# Reading a minibinder interface on a DUF1902 protein

A phenylalanine sits on a helix of the target, a DUF1902 domain-containing protein from a Poribacteria bacterium, with glutamates nearby and aspartates along a neighboring strand. An 84-residue helical minibinder is modelled against this surface.

Target sequence: MEVENPKFKRKLFHLDVLIEKQTDCYTAHCLQLDLVTDGDTKADAEAMIVDAISEQITFAIENNLMDHLFQPAPPAEWRKLLYSNHTKKVTLDSEI

Starting binder: MSYELIKRQFRRLVALIEAVEKEIFPYLSKKEKIKIIRKLQRKAHRLYRIARKSDGKDPELEREIKELFRYLIEKYNEVIRERQ

This is the structural model for those sequences.
């Protein structure tokens, strides 16, 4: 029988990332955080946004700024998820 | 699209810096303030890099981001002069 602790202090963050080609790079945009990074390729931009998301969440947790973390992108960006082929879901596990 | 996105990112970064200064700095040691300023500088650098690469480059927005860097440097210099 496992010991149960119904008050786990871990949170899973399910985040949506929109990847877009620009003139000189690819951008990755995390819609829940309104956070943008770039890369020379799609894979680079994907790696960069994962790192940036982790950094942003860690920054908020470590500095007690969680009320400044979730500032989602405007609806127009969210609508792009309906027709874009270049999206990614990111799941992060963090203790709060 | 890129212009409006970068401008919004800039405004949100400014608001974050203001929140840090108002809500967090009074409770931080000198060492902790230096650490958080460096993290804010990294966020500004990322935004600057994207602004330089985006379609329809905006020299005024790039200048505003550079001024934010200058502000963070001045803040760092203030903190360095604090007593521990």
């Amino acid at each position: 029988m496992e010991v149960e602790n119904p008050k786990f202090k871990r949170k899973l963050f399910h985040l949506d990332v929109l990847i877009e080609k620009q003139t000189d790079c690819y951008t990755a945009h995390c819609l829940q955080l309104d956070l943008v990074t770039d890369g020379d390729t799609k894979a680079d931009a994907e790696a960069m946004i994962v790192d940036a998301i982790s950094e942003q969440i860690t920054f908020a947790i470590e500095n007690n700024l969680m009320d400044h973390l979730f500032q989602p992108a405007p609806p127009a960006e969210w609508r792009k998820l309906l027709y874009s082929n270049h999206t990614k879901k990111v799941t992060l596990d963090s203790e709060i | 699209m890129s212009y409006e996105l970068i401008k919004r990112q800039f405004r949100r970064l400014v608001a974050l810096i203001e929140a840090v200064e108002k809500e967090i700095f009074p409770y931080l040691s000198k060492k902790e303030k230096i650490k958080i300023i460096r993290k804010l500088q990294r966020k500004a650098h990322r935004l600057y890099r994207i602004a330089r690469k985006s379609d329809g480059k905006d020299p005024e927005l790039e200048r505003e981001i550079k001024e934010l860097f200058r502000y963070l440097i001045e803040k760092y210099n203030e903190v360095i002069r604090e007593r521990q």

All structures and binding effects here are computed, not measured, and may be mistaken. Each variant is compared with the parent sequence, the best design up to that point.

## The target's strands and nearby E55

Problem: What is the predicted effect of L5I on binding?

Solution: Negative. L5, on the binder's first helix, rests against target H29 and V36, and with isoleucine the model finds no reliable placement. Both residues are hydrophobic, so isoleucine's branch close to the backbone may be the poorer fit.

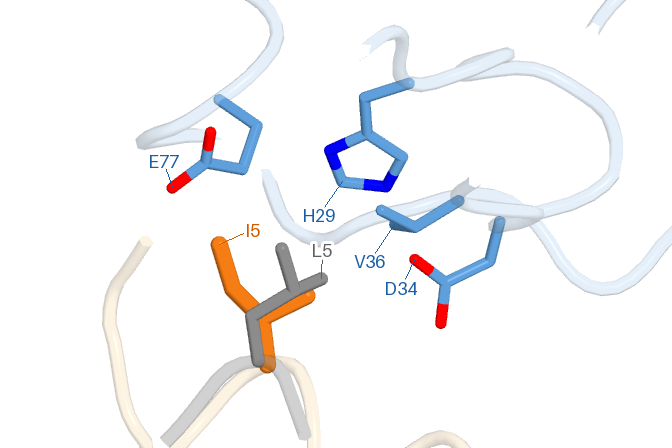
L5I near target H29, D34 and V36, with the old side chain gray, the new one orange and target residues blue. Throughout, dashed lines are the polar contacts of just the one model drawn; a bond that most other predictions lack is treated as absent in the text.

Problem: Is K53R expected to improve binding, or is it a liability?

Solution: It improves predicted binding. K53, on the binder's second helix, touches target C25 and forms a salt bridge with D38. Arginine keeps both, adding a salt bridge to target D40 and a hydrogen bond to the D24 backbone. Its broad guanidinium group probably serves several acceptors at once. K53R joins the parent sequence.

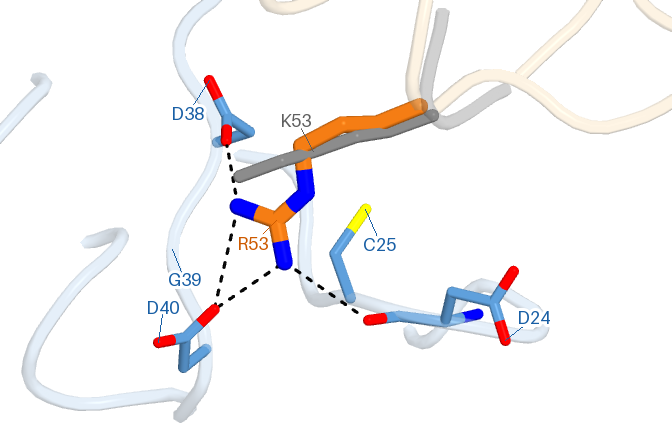
K53R near target D24, C25, D38 and D40.

Problem: Before ordering the R46Q variant, should I expect better or worse binding than the parent sequence?

Solution: Much worse; predicted binding drops sharply. R46, on the binder's second helix, pairs with target E55. Glutamine is shorter and uncharged, and the complex becomes uncertain, suggesting that this ion pair helps position the helix.

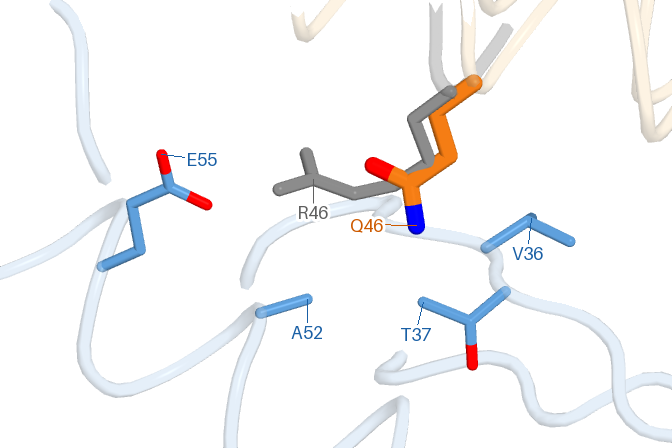
R46Q near target T37, A52 and E55.

Problem: Can you tell me whether R49L improves or worsens predicted binding?

Solution: It worsens it greatly. Binder R49, one turn further along, forms a salt bridge with target D38. Leucine cannot complement a carboxylate, which may explain why no dependable binding mode emerges.

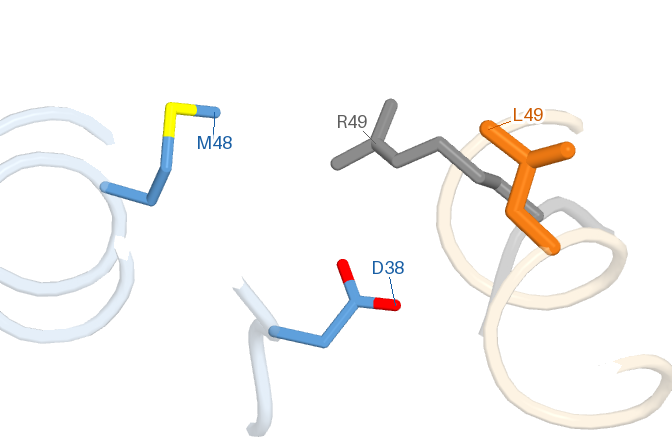
R49L near target D38 and M48.

## Target D34 and the loop at Q71

Problem: What effect does R12Y have on modelled binding?

Solution: A strongly negative one. R12, on the binder's first helix, lies against target D34 and Q71, forms a salt bridge with D34, and hydrogen-bonds to the backbone of Q71 and P72. With tyrosine, the placement is unresolved. A rigid, neutral ring seems ill-suited to this cluster of oxygens.

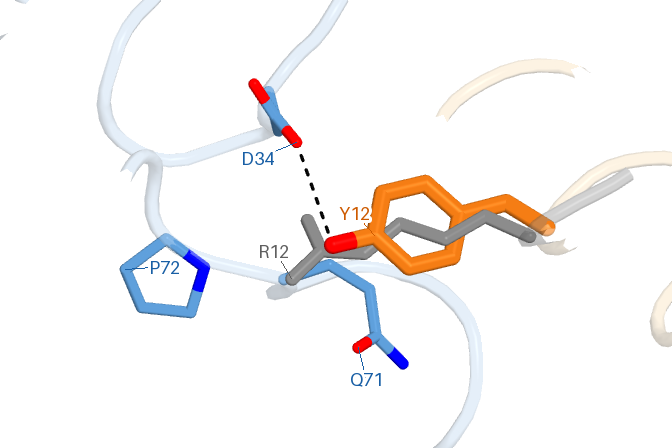
R12Y near target D34, Q71 and P72.

Problem: Does R12Q help predicted binding, or is it a liability?

Solution: It is a serious liability, and again the model cannot settle on a complex. Glutamine can donate hydrogen bonds, but it probably lacks the reach and charge with which binder R12 links target D34 to the loop.

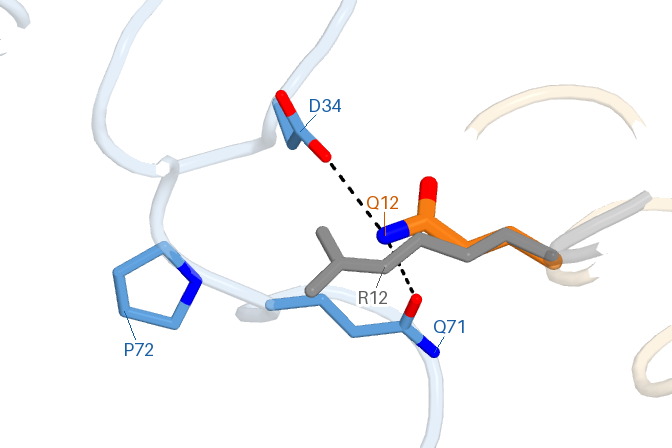
R12Q near target D34, Q71 and P72.

## The target's F59 helix and D34 patch

Problem: If I order the L40Q variant, should it bind better or worse than the parent sequence?

Solution: Far worse, by prediction. L40, on the binder's second helix, sits against target F59, and glutamine yields no trustworthy pose. A polar amide may disturb this hydrophobic patch or the binder's own packing.

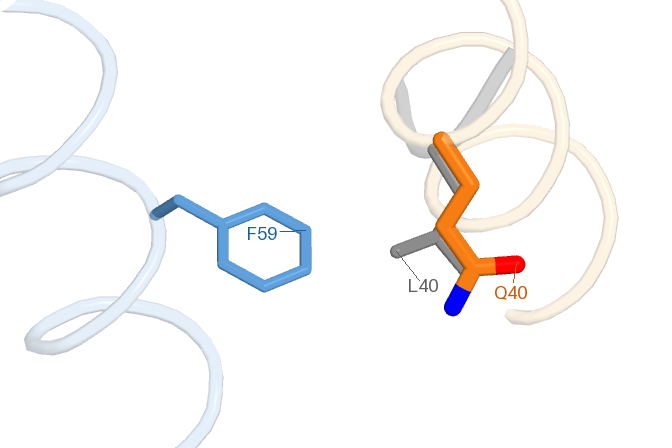
L40Q near target F59, with the variant laid onto the earlier design's pose.

Problem: Does K39P improve or worsen computed binding?

Solution: It worsens it. K39, on the binder's second helix, touches target F59 and pairs with E62. Proline keeps only the F59 contact. Binder L5 regains target H29, but binder A19 leaves target H68 and binder K43 leaves target F59. Proline lacks a backbone NH and may distort the helix.

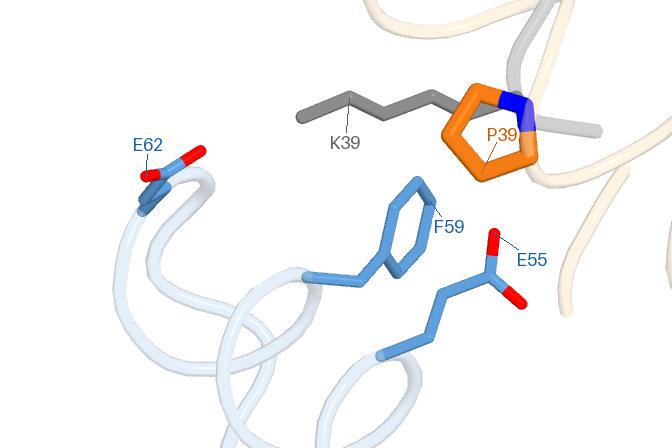
K39P near target E55, F59 and E62.

Problem: What is the expected effect of Q9W on binding?

Solution: Strongly negative. Q9, on the binder's first helix, nestles against target D34 and hydrogen-bonds to its side chain and backbone. Tryptophan leaves the binding mode in doubt, plausibly because its indole is too bulky so close to the strand.

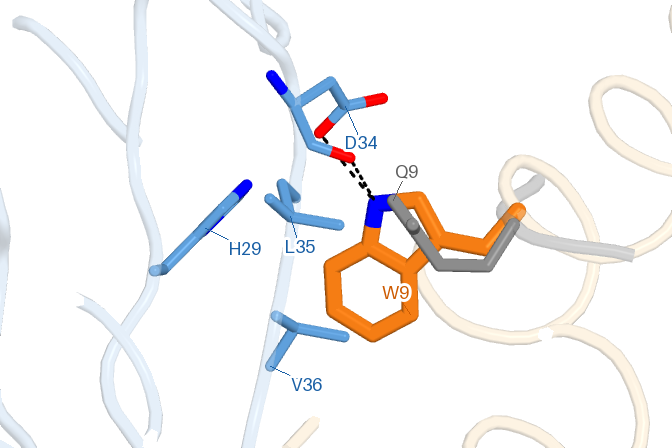
Q9W near target H29, D34, L35 and V36.

Problem: Is L40E predicted to be an improvement or a liability?

Solution: A major liability. The contact of binder L40 with target F59 gives way to an uncertain complex. Glutamate brings negative charge toward an already acidic surface, though the similar result with glutamine suggests that lost hydrophobicity is the shared cause.

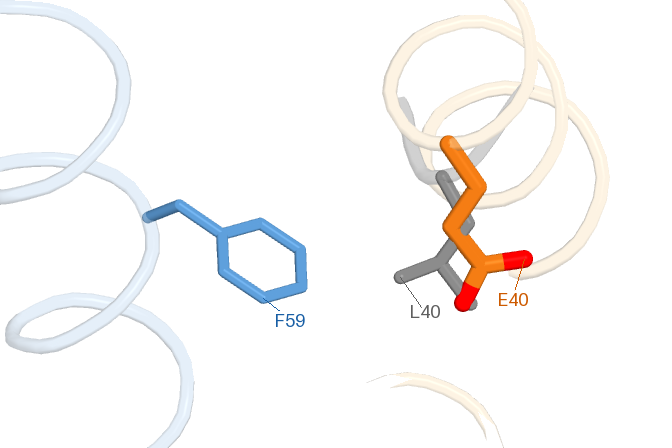
L40E near target F59.

Problem: I'm considering the K43S variant. Should it bind better or worse than the parent sequence?

Solution: Much worse, according to the model. K43, on the binder's second helix, lies along target F59 and hydrogen-bonds to Q56. Serine is probably too short for either job, and no convincing placement results.

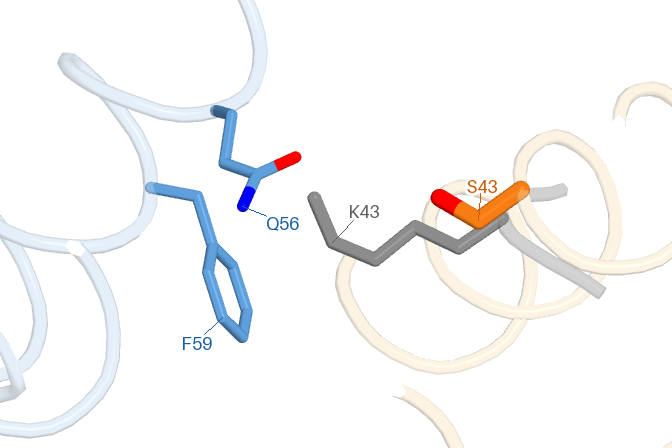
K43S near target Q56 and F59.

Problem: Can you tell me whether R8Q raises or lowers predicted binding?

Solution: It lowers it steeply. R8, on the binder's first helix, forms a salt bridge with target D34 and leans on P74. With glutamine the docking is unreliable, suggesting that D34 favors a charged partner here even with binder R12 present.

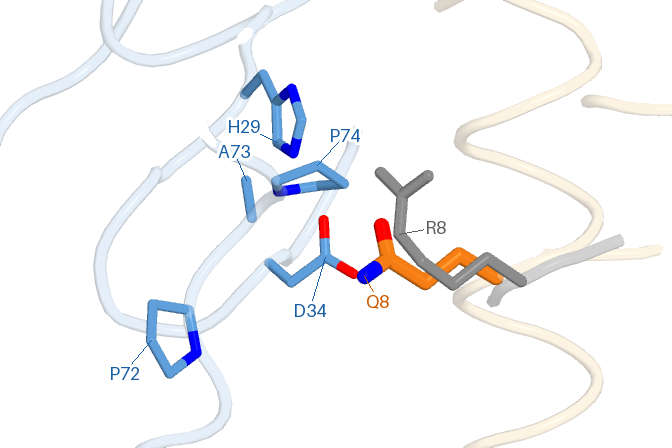
R8Q near target D34, P72 and P74, with the variant laid onto the earlier design's pose.

Problem: What is the modelled effect of K39F on binding?

Solution: Strongly positive. Binder position 39 gives up its salt bridge to target E62, and the new ring spreads across target E55, Q56 and F59. This broader packing probably drives the gain, though neighbors also shift. Binder K35 takes over target E62, binder E23 hydrogen-bonds to target H68, and binder I24 meets target N63. Binder A19 loses target H68, while binder L40 and K43 lose target F59. K39F is carried forward.

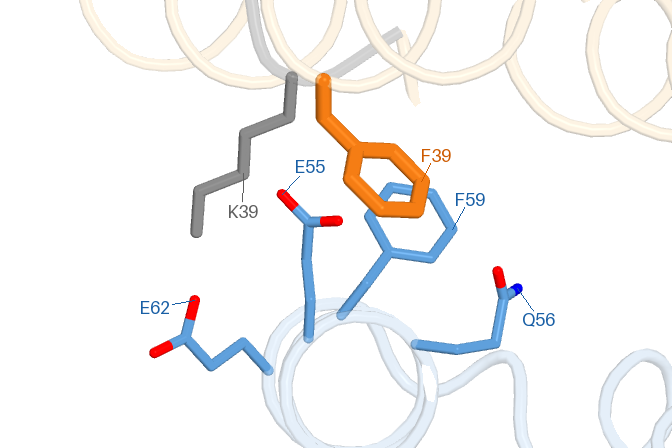
K39F near target E55, Q56, F59 and E62.

## The target's strand from D34 to D38

Problem: Does R12K improve predicted binding, or is it a liability?

Solution: Neither; it is about neutral. Lysine keeps the salt bridge to target D34 and the hydrogen bond to the Q71 backbone. It loses arginine's packing and the bond to target P72, and binder E23 releases target H68. A long, positively charged side chain appears to be the main requirement. The parent sequence retains R12.

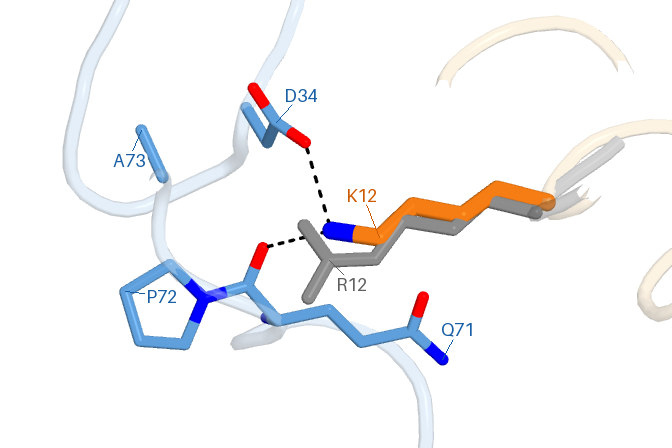
R12K near target D34, Q71 and P72.

Problem: Would an R8Y variant be expected to bind better or worse than the parent sequence?

Solution: Far worse; the model offers no firm pose. Tyrosine might cover target P74 as binder R8 does, but it cannot form the salt bridge to target D34. As with glutamine, the missing charge is the likely cause.

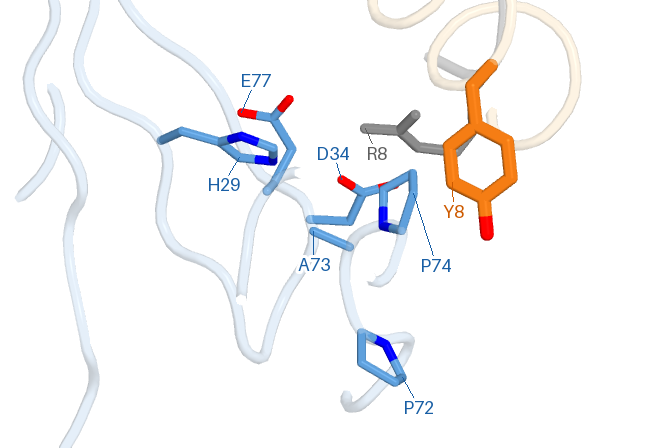
R8Y near target D34, P72 and P74.

Problem: Does Q9L+L28K+I50L+R81A improve or worsen predicted binding?

Solution: It improves it. Binder L9 still packs against target D34 and V36, without glutamine's hydrogen bonds. In a binder loop, K28 hydrogen-bonds to target N63, where leucine had no lasting contact. On the second helix, L50 keeps target V36 and D38 but loses T37. Position 81, on the third helix, has no steady target contact before or after.

Elsewhere, binder A19 regains target H68, while the hydrogen bonds from binder E23 to target H68 and from binder R53 to target D24 disappear. No single mutation can be credited, and all four enter the parent sequence.

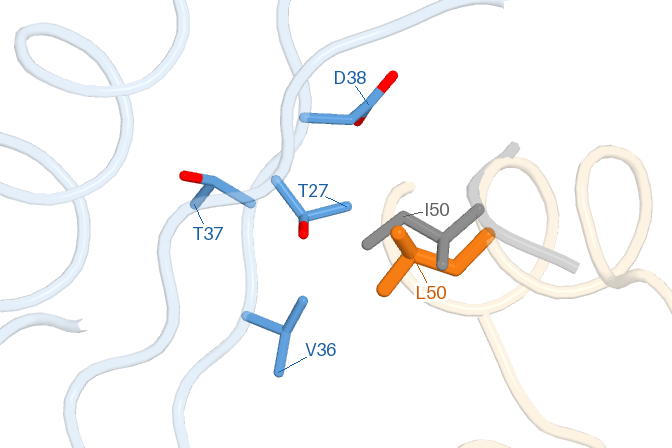
I50L near target T27, V36, T37 and D38.

Problem: What does R12F do to computed binding?

Solution: Its effect is strongly negative. Phenylalanine only grazes target D34 and Q71, without arginine's salt bridge or backbone hydrogen bonds. Binder L16 gains target F59, but binder A19 loses target H68 and binder I36 loses target N63. Every uncharged replacement tried here fares badly, which points to charge as the key.

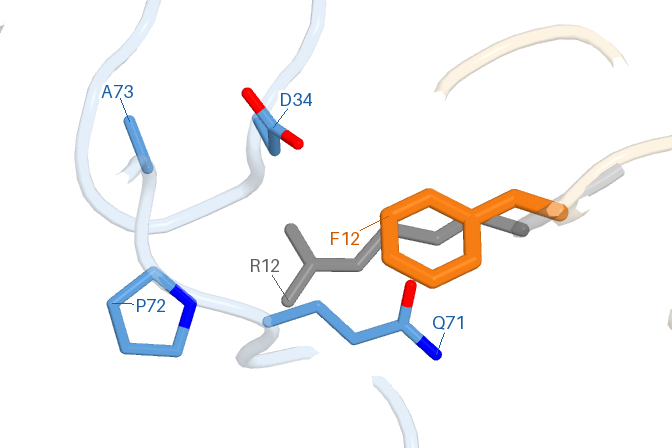
R12F near target D34, Q71 and P72.

Problem: Is L50A an improvement or a liability for predicted binding?

Solution: A large liability. Binder L50 covers target V36 and D38, whereas alanine holds no lasting contact. Binder M1 picks up target V36, but this apparently cannot make up for the missing hydrophobic bulk.

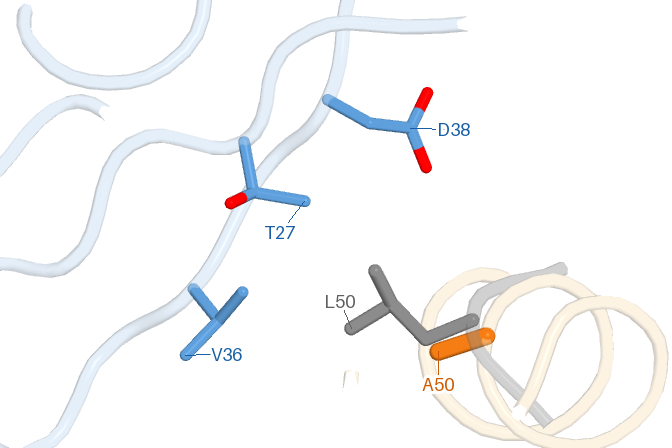
L50A near target T27, V36 and D38.

## The whole interface

The best design is the starting binder with Q9L+L28K+K39F+I50L+K53R+R81A. It is predicted to bind far better than the start, with a confidently modelled interface.

Final binder: MSYELIKRLFRRLVALIEAVEKEIFPYKSKKEKIKIIRFLQRKAHRLYRLARRSDGKDPELEREIKELFRYLIEKYNEVIAERQ

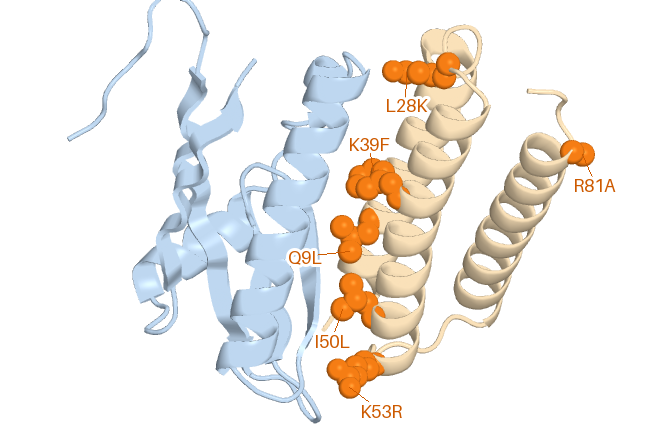
The final complex, with the target pale blue, the binder pale orange and side chains that differ from the start as orange spheres.

The predictions favor long, positively charged side chains facing the target's acidic residues. Binder R8 and R12 engage target D34, with lysine an acceptable substitute at 12. Binder R46 pairs with target E55, binder R49 with target D38, and binder R53 with both D38 and D40. Binder K43 supplies the reach to target Q56.

Between these charges, the models favor hydrophobic packing: an aromatic ring at binder position 39 against target F59, and leucines at 5, 9 and 50 around target V36. Leucine is also preferred at binder position 40, perhaps for structural support, since its direct contact is absent from the final model.

The predictions argue against uncharged replacements at binder positions 8, 12, 46 and 49, polar residues at 40, and small ones at 43 and 50. They also disfavor isoleucine at 5, tryptophan at 9 and proline at 39.